# Mutating a minibinder against a clostridial HxlR-family regulator

The target is an HxlR-family transcriptional regulator, or possibly one domain of it, from an unclassified Clostridium.

Target sequence: MDDSNKECNSKNGMGCPVKNTLDIIGGKWKPYIIRILMINEVVRYNELKRQVDGITDMMLSQSLKELEQDNIIKRTQYNVIPPRVEYSLTERGKELSSVMSELSKWGRTQE

Starting design, a 94-residue minibinder: DEDFSKEEAKERIREKEDYLQDYIIFVEEKGDIKEIAKKTFLYLFESLYNIIGKESEEYKKIYEKIENEDLSAEEVAELMKEIIEIAEKKIKEQ

Backbone model:
Amino acid sequence: MDDSNKECNSKNGMGCPVKNTLDIIGGKWKPYIIRILMINEVVRYNELKRQVDGITDMMLSQSLKELEQDNIIKRTQYNVIPPRVEYSLTERGKELSSVMSELSKWGRTQE
Amino acid sequence: DEDFSKEEAKERIREKEDYLQDYIIFVEEKGDIKEIAKKTFLYLFESLYNIIGKESEEYKKIYEKIENEDLSAEEVAELMKEIIEIAEKKIKEQ
Repeated sequence: MDDSNKECNSKNGMGCPVKNTLDIIGGKWKPYIIRILMINEVVRYNELKRQVDGITDMMLSQSLKELEQDNIIKRTQYNVIPPRVEYSLTERGKELSSVMSELSKWGRTQE
Repeated sequence: DEDFSKEEAKERIREKEDYLQDYIIFVEEKGDIKEIAKKTFLYLFESLYNIIGKESEEYKKIYEKIENEDLSAEEVAELMKEIIEIAEKKIKEQ
């Protein structure tokens, strides 16, 4: 079997590299969360919730958990009173900067 | 005059909601840490004094529970939610 068929084996027309990206950052919320962290650098949970219009606690908590598991974001806890928890991009997450920029650029032309 | 404007009171409540959420995340990771729970509640409650008033029956009842009962960190979180709701109600009555 030709290796070219393995590279683009989706019947929906999506290439394998795009699928790799979507498996990590795909979905309704994750690209939005990543963009906010690129702009604000360090954000608390409720700040994210306020900026991602329409997200529920369930969807935000799940999205953050998955992004952390994929090493796209990190959670920093401070052992102080009151406790403080912050979210930021990892170095792997910061590699998505140009990807998010091009998504935003295309999105601006789609009003 | 030390009365808060309605807008200043709303901002104080938002700040406490943000800390409550951080506390909830912290407890989920660290488990039941009762000493941190009590200190966090006292911090949040002191900041809401000008909205709720120390003379209120609701304040005295919640404070008595914190001081006298052996509460889990999750039970303290419920009291934090309650005190925030009381403060929100006071603002709406303005």

The binder meets the target with two helices. The first runs past the target's Arg44, Tyr45, Asn46 and Arg50 and across strands bearing Arg75, Gln77, Arg84 and Val85. The second rests against a target loop containing Ile81, Pro82 and Pro83.

All structures and binding outcomes here come from computation, not measurement. Each variant is made from and compared with the best design so far, called the parent.

## 1. Glu29Leu

How does the Glu29Leu variant compare with the parent in affinity? It is predicted to fall short. Glu29, on the binder's first helix, lies against the target's Arg75 and Gln77 and forms a salt bridge with the arginine. Leucine touches both residues but has no charge to offer, so the missing bridge is the likely cost. Glu29 stays.

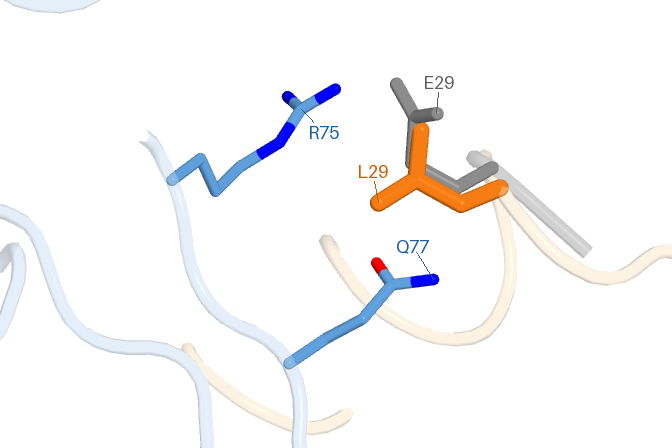
Glu29Leu beside the target's Arg75 and Gln77, with the old side chain gray, the new one orange and target residues blue. Each close-up shows one of several predicted models, with close polar atoms joined by dashes; a bond that most other predictions lack is treated as absent in the text.

## 2. Glu29Asp

What does Glu29Asp do to binding? It strengthens predicted binding. Aspartate keeps the packing and the salt bridge to the target's Arg75, and adds a hydrogen bond to Gln77. Being a carbon shorter, it seems to hold its carboxylate where both partners can use it. This variant becomes the parent.

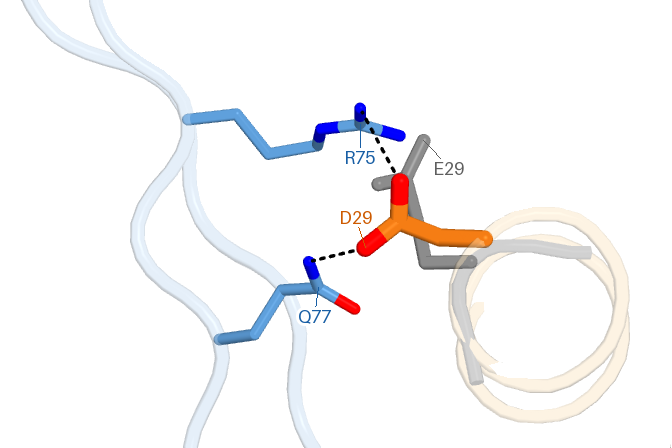
Glu29Asp with the target's Arg75 and Gln77.

## 3. Asp18Asn

What is the verdict on Asp18Asn? It is computed to be highly detrimental. Asp18, on the first helix, hydrogen-bonds to the target's Asn46 and pairs with Arg50. With asparagine, the binder finds no reliable placement on the target. Since the amide is similar in shape but neutral, the negative charge is probably what matters. Asp18 is retained.

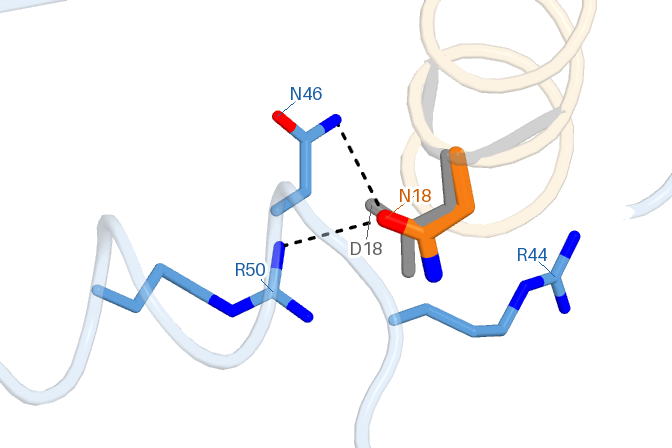
Asp18Asn near the target's Arg44, Asn46 and Arg50.

## 4. Gln21Phe

Is Gln21Phe an upgrade for binding? No, it is predicted to be a steep downgrade. Gln21 sits on the first helix against the target's Tyr45 and Asn46. The phenylalanine variant yields no dependable model of the complex, so its contacts are unknown. A rigid ring may fit poorly where a flexible, polar side chain lay. The parent is unchanged.

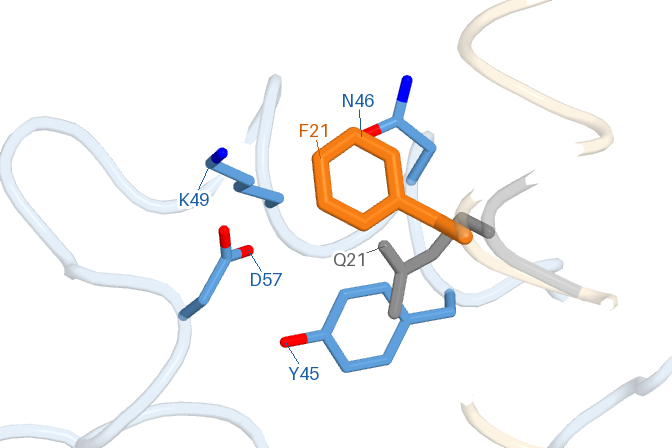
Gln21Phe among the target's Tyr45, Asn46, Lys49 and Asp57.

## 5. Tyr19Asn

How does Tyr19Asn measure up to the parent? Its modelled affinity is higher. Tyr19, on the first helix, leans on the target's Arg44 and Pro82, whereas asparagine touches only the proline. The binder's Phe26 also regains a contact with the target's Gln77 that it had in the starting design. A smaller, polar residue may let the helix settle more comfortably. Asn19 is carried forward.

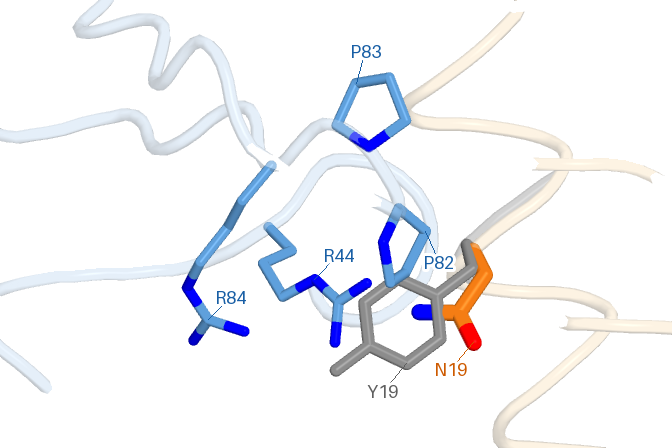
Tyr19Asn with the target's Arg44, Pro82, Pro83 and Arg84.

## 6. Ile36Thr

What effect does Ile36Thr have on binding? Nothing notable: predicted binding holds steady. Ile36, on the second helix, rests on the target's Ile81 and Pro83, and threonine does likewise. Both side chains branch close to the backbone, and the smaller one apparently covers enough of the loop. The parent keeps Ile36.

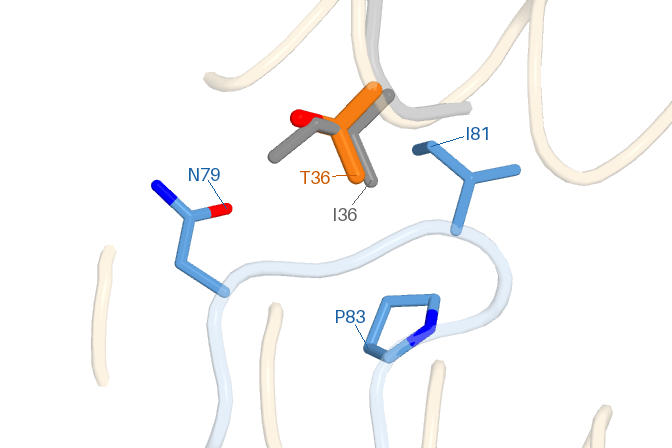
Ile36Thr beside the target's Asn79, Ile81 and Pro83.

## 7. Asn19Leu

And the verdict on Asn19Leu? The prediction is strongly detrimental. Leucine touches the target's Pro82 just as asparagine does, so the contacts do not explain the drop. Given that asparagine also beats tyrosine, this spot near the target's Arg44 may prefer a small polar group to a larger, more hydrophobic one. Asn19 remains.

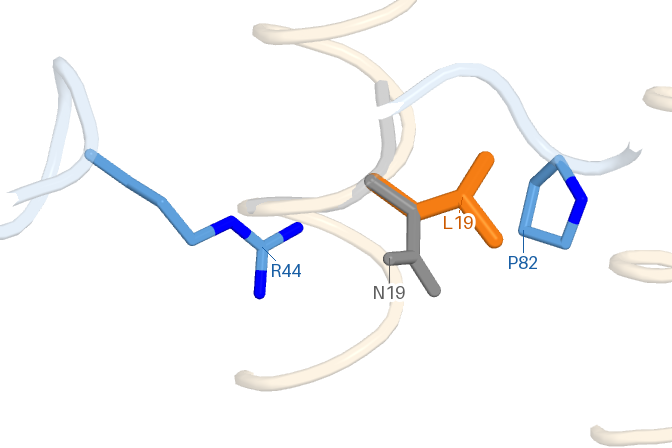
Asn19Leu with the target's Arg44 and Pro82.

## 8. Asp18Leu, Lys30Leu and Ile36Thr

Do Asp18Leu, Lys30Leu and Ile36Thr together upgrade binding? No, they are computed to be a major downgrade, with no trustworthy bound arrangement. In the parent, Asp18 bonds to the target's Asn46 and Arg50, Lys30 on the same helix only grazes Gln77 and Asn79, and Ile36 meets Ile81 and Pro83.

Ile36Thr is neutral alone, while removing the charge at position 18 is costly in variant 3. That makes Asp18Leu the main suspect, although Lys30Leu cannot be cleared. The set is dropped.

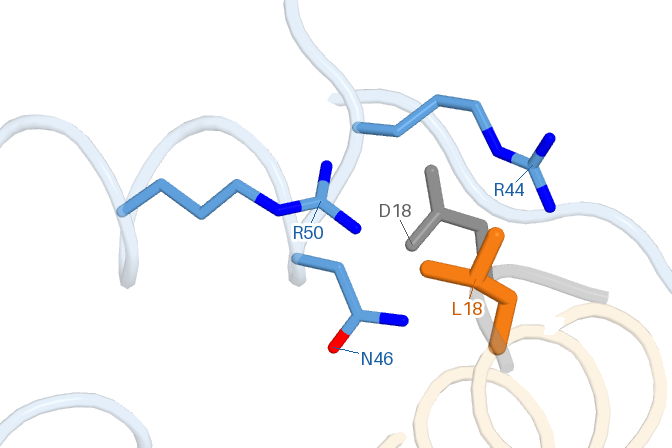
Asp18Leu near the target's Arg44, Asn46 and Arg50.

## 9. Lys39Trp

How does Lys39Trp compare with the parent in affinity? It is expected to fall far short. Lys39, on the second helix, lies against the target's Ile81. Tryptophan reaches both Ile81 and Asn79, but the binder's Ile36 loses its own contact with Ile81. The bulky ring may disturb how the loop sits against the helix. Lys39 is kept.

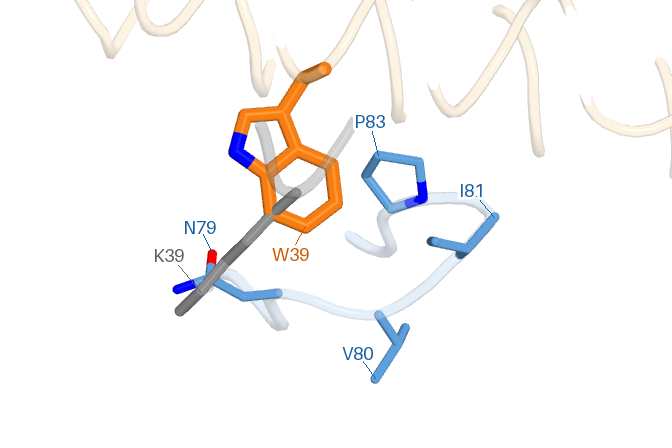
Lys39Trp with the target's Asn79, Val80, Ile81 and Pro83, the old binder overlaid on the new pose.

## 10. Val27Met, Ile36Thr and Ile91Val

What do Val27Met, Ile36Thr and Ile91Val do to binding? Together they strengthen it in the model. Position 27, on the first helix, and position 91, on the fourth, make no lasting target contact before or after. Thr36 keeps isoleucine's contacts with the target's Ile81 and Pro83.

These contacts leave the gain unexplained. Ile36Thr alone is neutral, so the other mutations, or the combination, may act through the binder's own packing, but none can be singled out. All three enter the new parent.

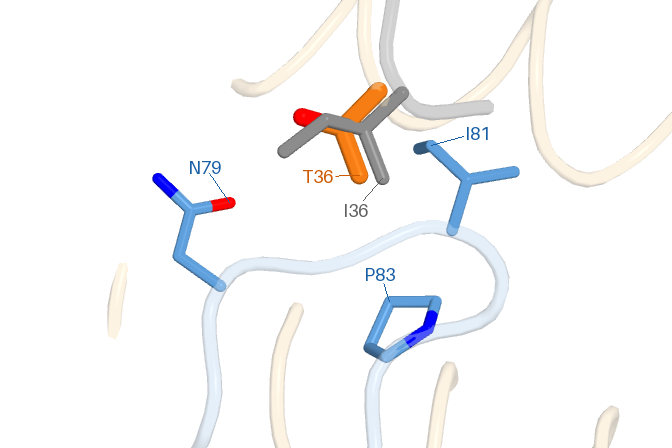
Ile36Thr with the target's Asn79, Ile81 and Pro83.

## 11. Glu2Met, Tyr23Phe and Lys39Glu

What is the verdict on Glu2Met, Tyr23Phe and Lys39Glu combined? The predicted effect is neutral. Position 2, in the binder's opening loop, has no stable target contact either way. Phe23, on the first helix, rests on the target's Pro83 as tyrosine does, suggesting that the hydroxyl is dispensable. Glu39 still touches the target's Ile81, and the binder's Ile25 picks up a contact with Arg75. The parent stands.

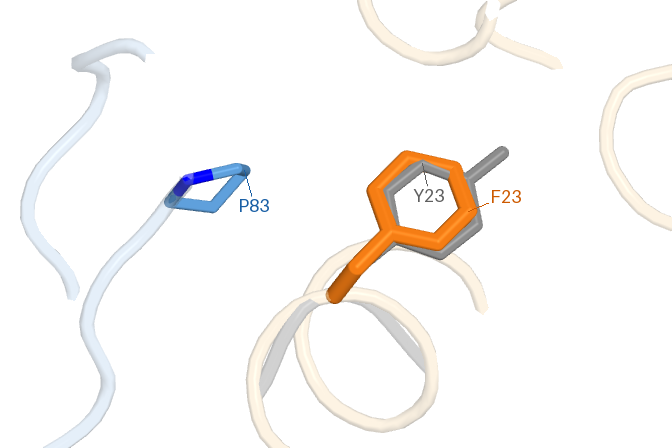
Tyr23Phe against the target's Pro83.

## 12. Gln21His

Does Gln21His improve on the parent? No, modelled binding is much weaker. Histidine meets the target's Tyr45 and Asn46, as glutamine does, so no lost contact accounts for the result. Phenylalanine also fares badly here, which suggests that the site dislikes rings, even polar ones. Gln21 stays.

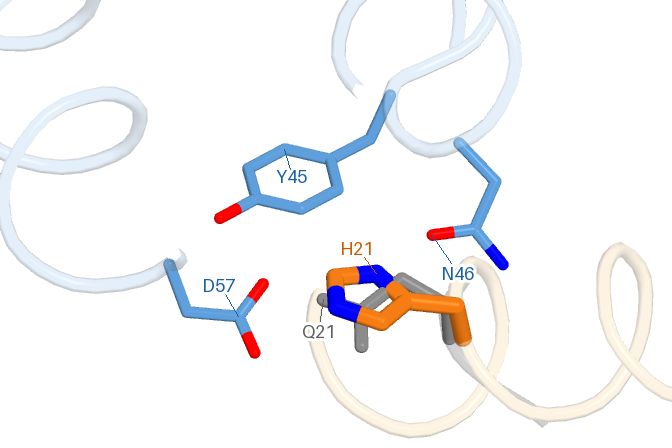
Gln21His with the target's Tyr45, Asn46 and Asp57.

## 13. Lys39Glu

How does Lys39Glu alone compare with the parent? It matches it closely in predicted affinity. Both side chains lie against the target's Ile81, presumably through their carbon stems, which would explain why reversing the charge matters so little. Unlike tryptophan, both are slender and flexible. The mutation is not adopted.

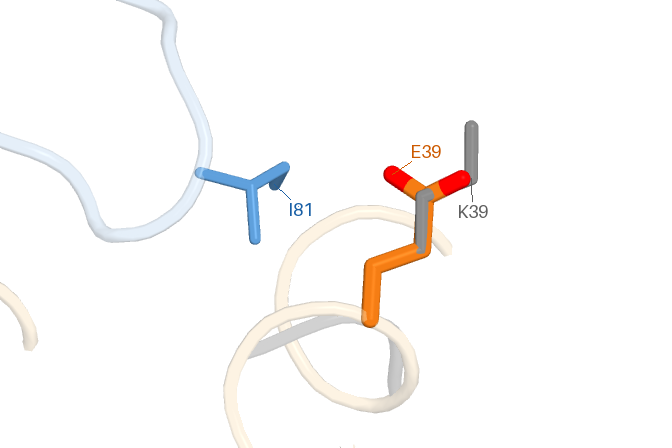
Lys39Glu beside the target's Ile81.

## 14. Glu57Lys

What does Glu57Lys do to binding? Computed binding stays about level. The binder's position 57 is on its third helix, and neither glutamate nor lysine there holds a contact with the target. The charge is probably too far from the interface to matter. The parent keeps Glu57.

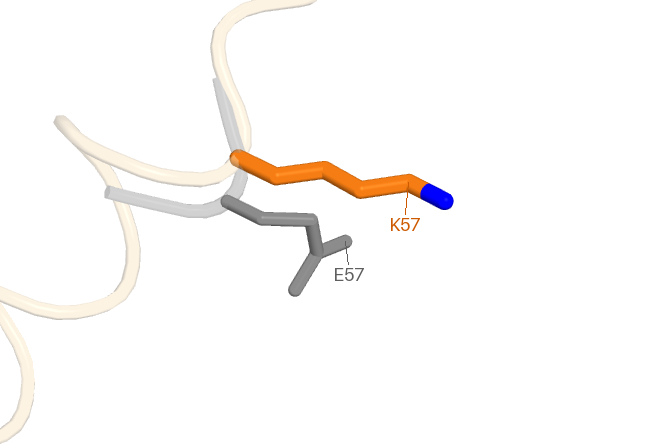
Glu57Lys, with no target residue near enough to draw.

## 15. Phe45Tyr

What is the verdict on Phe45Tyr? It is predicted to be severely detrimental. The binder's Phe45, on the second helix, makes no sustained target contact, yet the tyrosine variant cannot be placed on the target with confidence. Interface contacts offer no explanation. If the ring is buried within the binder, an added hydroxyl could unsettle the packing that supports the binding helices. Phe45 is retained.

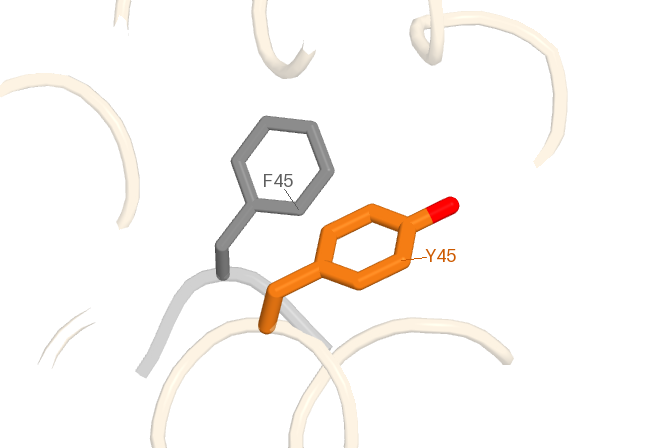
The binder's Phe45Tyr, with no target residue close enough to show.

## 16. Asp22Trp, Lys39Trp and Thr40Trp

Are Asp22Trp, Lys39Trp and Thr40Trp an upgrade together? No, they are a large predicted downgrade, and no convincing complex emerges. Asp22, on the first helix, forms a salt bridge with the target's Arg44, packs against Arg84 and Val85, and hydrogen-bonds to the Val85 backbone. On the second helix, Lys39 touches the target's Ile81 and Thr40 meets Pro82 and Pro83.

The tryptophans remove an acid and probably crowd these sites. Lys39Trp is harmful alone in an earlier parent, so the cost of the other two is uncertain. None is kept.

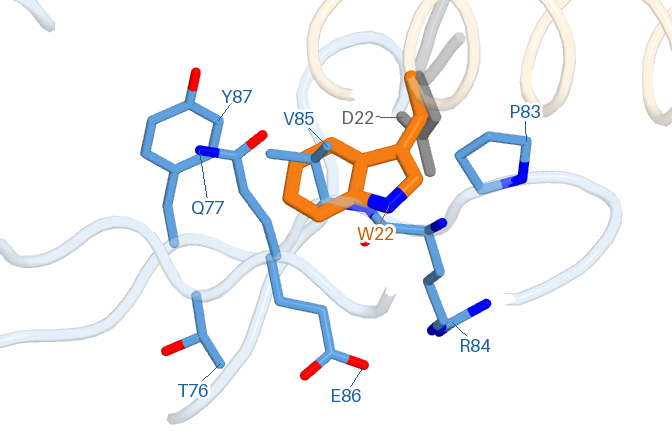
Asp22Trp with the target's Thr76, Gln77, Pro83, Arg84, Val85, Glu86 and Tyr87, the variant overlaid on the earlier design's pose.

## 17. Asp3Asn

How does Asp3Asn compare with the parent in affinity? The two are predicted to be nearly equal. Position 3, in the opening loop, has no persistent target contact as either residue, so this charge presumably has no partner to lose. The binder's Ile25 gains a contact with the target's Arg75, without evident benefit. The parent is unchanged.

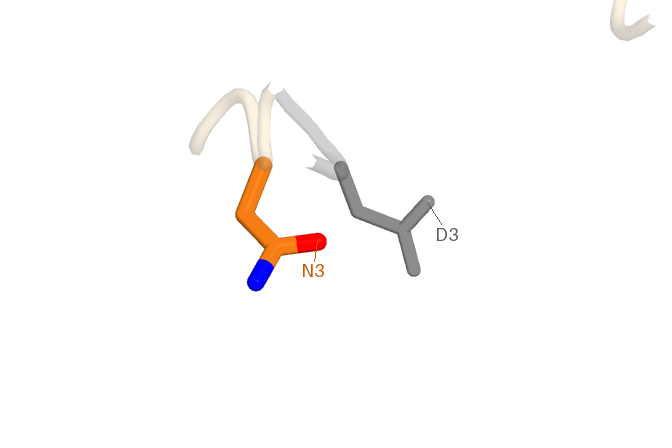
Asp3Asn, with no target residue close enough to draw.

## The resulting design

The best design overall is variant 10, carrying Tyr19Asn, Val27Met, Glu29Asp, Ile36Thr and Ile91Val. Its predicted binding is far better than the starting design's, and its interface is modelled with confidence.

Final sequence: DEDFSKEEAKERIREKEDNLQDYIIFMEDKGDIKETAKKTFLYLFESLYNIIGKESEEYKKIYEKIENEDLSAEEVAELMKEIIEIAEKKVKEQ

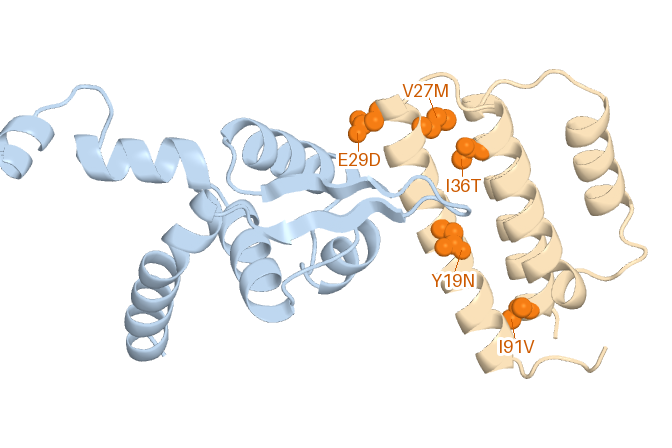
The final complex, with the target pale blue, the binder pale orange and side chains that differ from the start as orange spheres.

## What this target wants from a binder

The predictions favor acids along the first helix, facing the target's arginines. The binder's Asp18 pairs with Arg50 and bonds to Asn46, Asp22 pairs with Arg44 and bonds to the Val85 backbone, and Asp29 pairs with Arg75 and bonds to Gln77. Position 18 appears to need its charge, and position 29 does best with the shorter acid. Asp22 is never mutated alone, so its case rests mainly on its contacts.

Between these acids, the models favor a small polar asparagine at binder position 19 and a flexible glutamine at 21. Nonpolar packing comes from the binder's Ile25 on the target's Tyr45 and Val85, and Phe26 on Gln77, Asn79 and Pro83, though neither position is varied. Either tyrosine or phenylalanine seems to serve at 23.

The target's Ile81–Pro83 loop is met by the binder's Thr36, Lys39, Thr40 and Tyr43. Position 36 accepts isoleucine or threonine, and 39 accepts a slender side chain of either charge.

The predictions argue against neutralizing positions 18 or 29, placing leucine at 19, or putting rings at 21 or tryptophan at 39. They also favor leaving the binder's Phe45 alone, since even a residue with no steady target contact can matter greatly to modelled binding.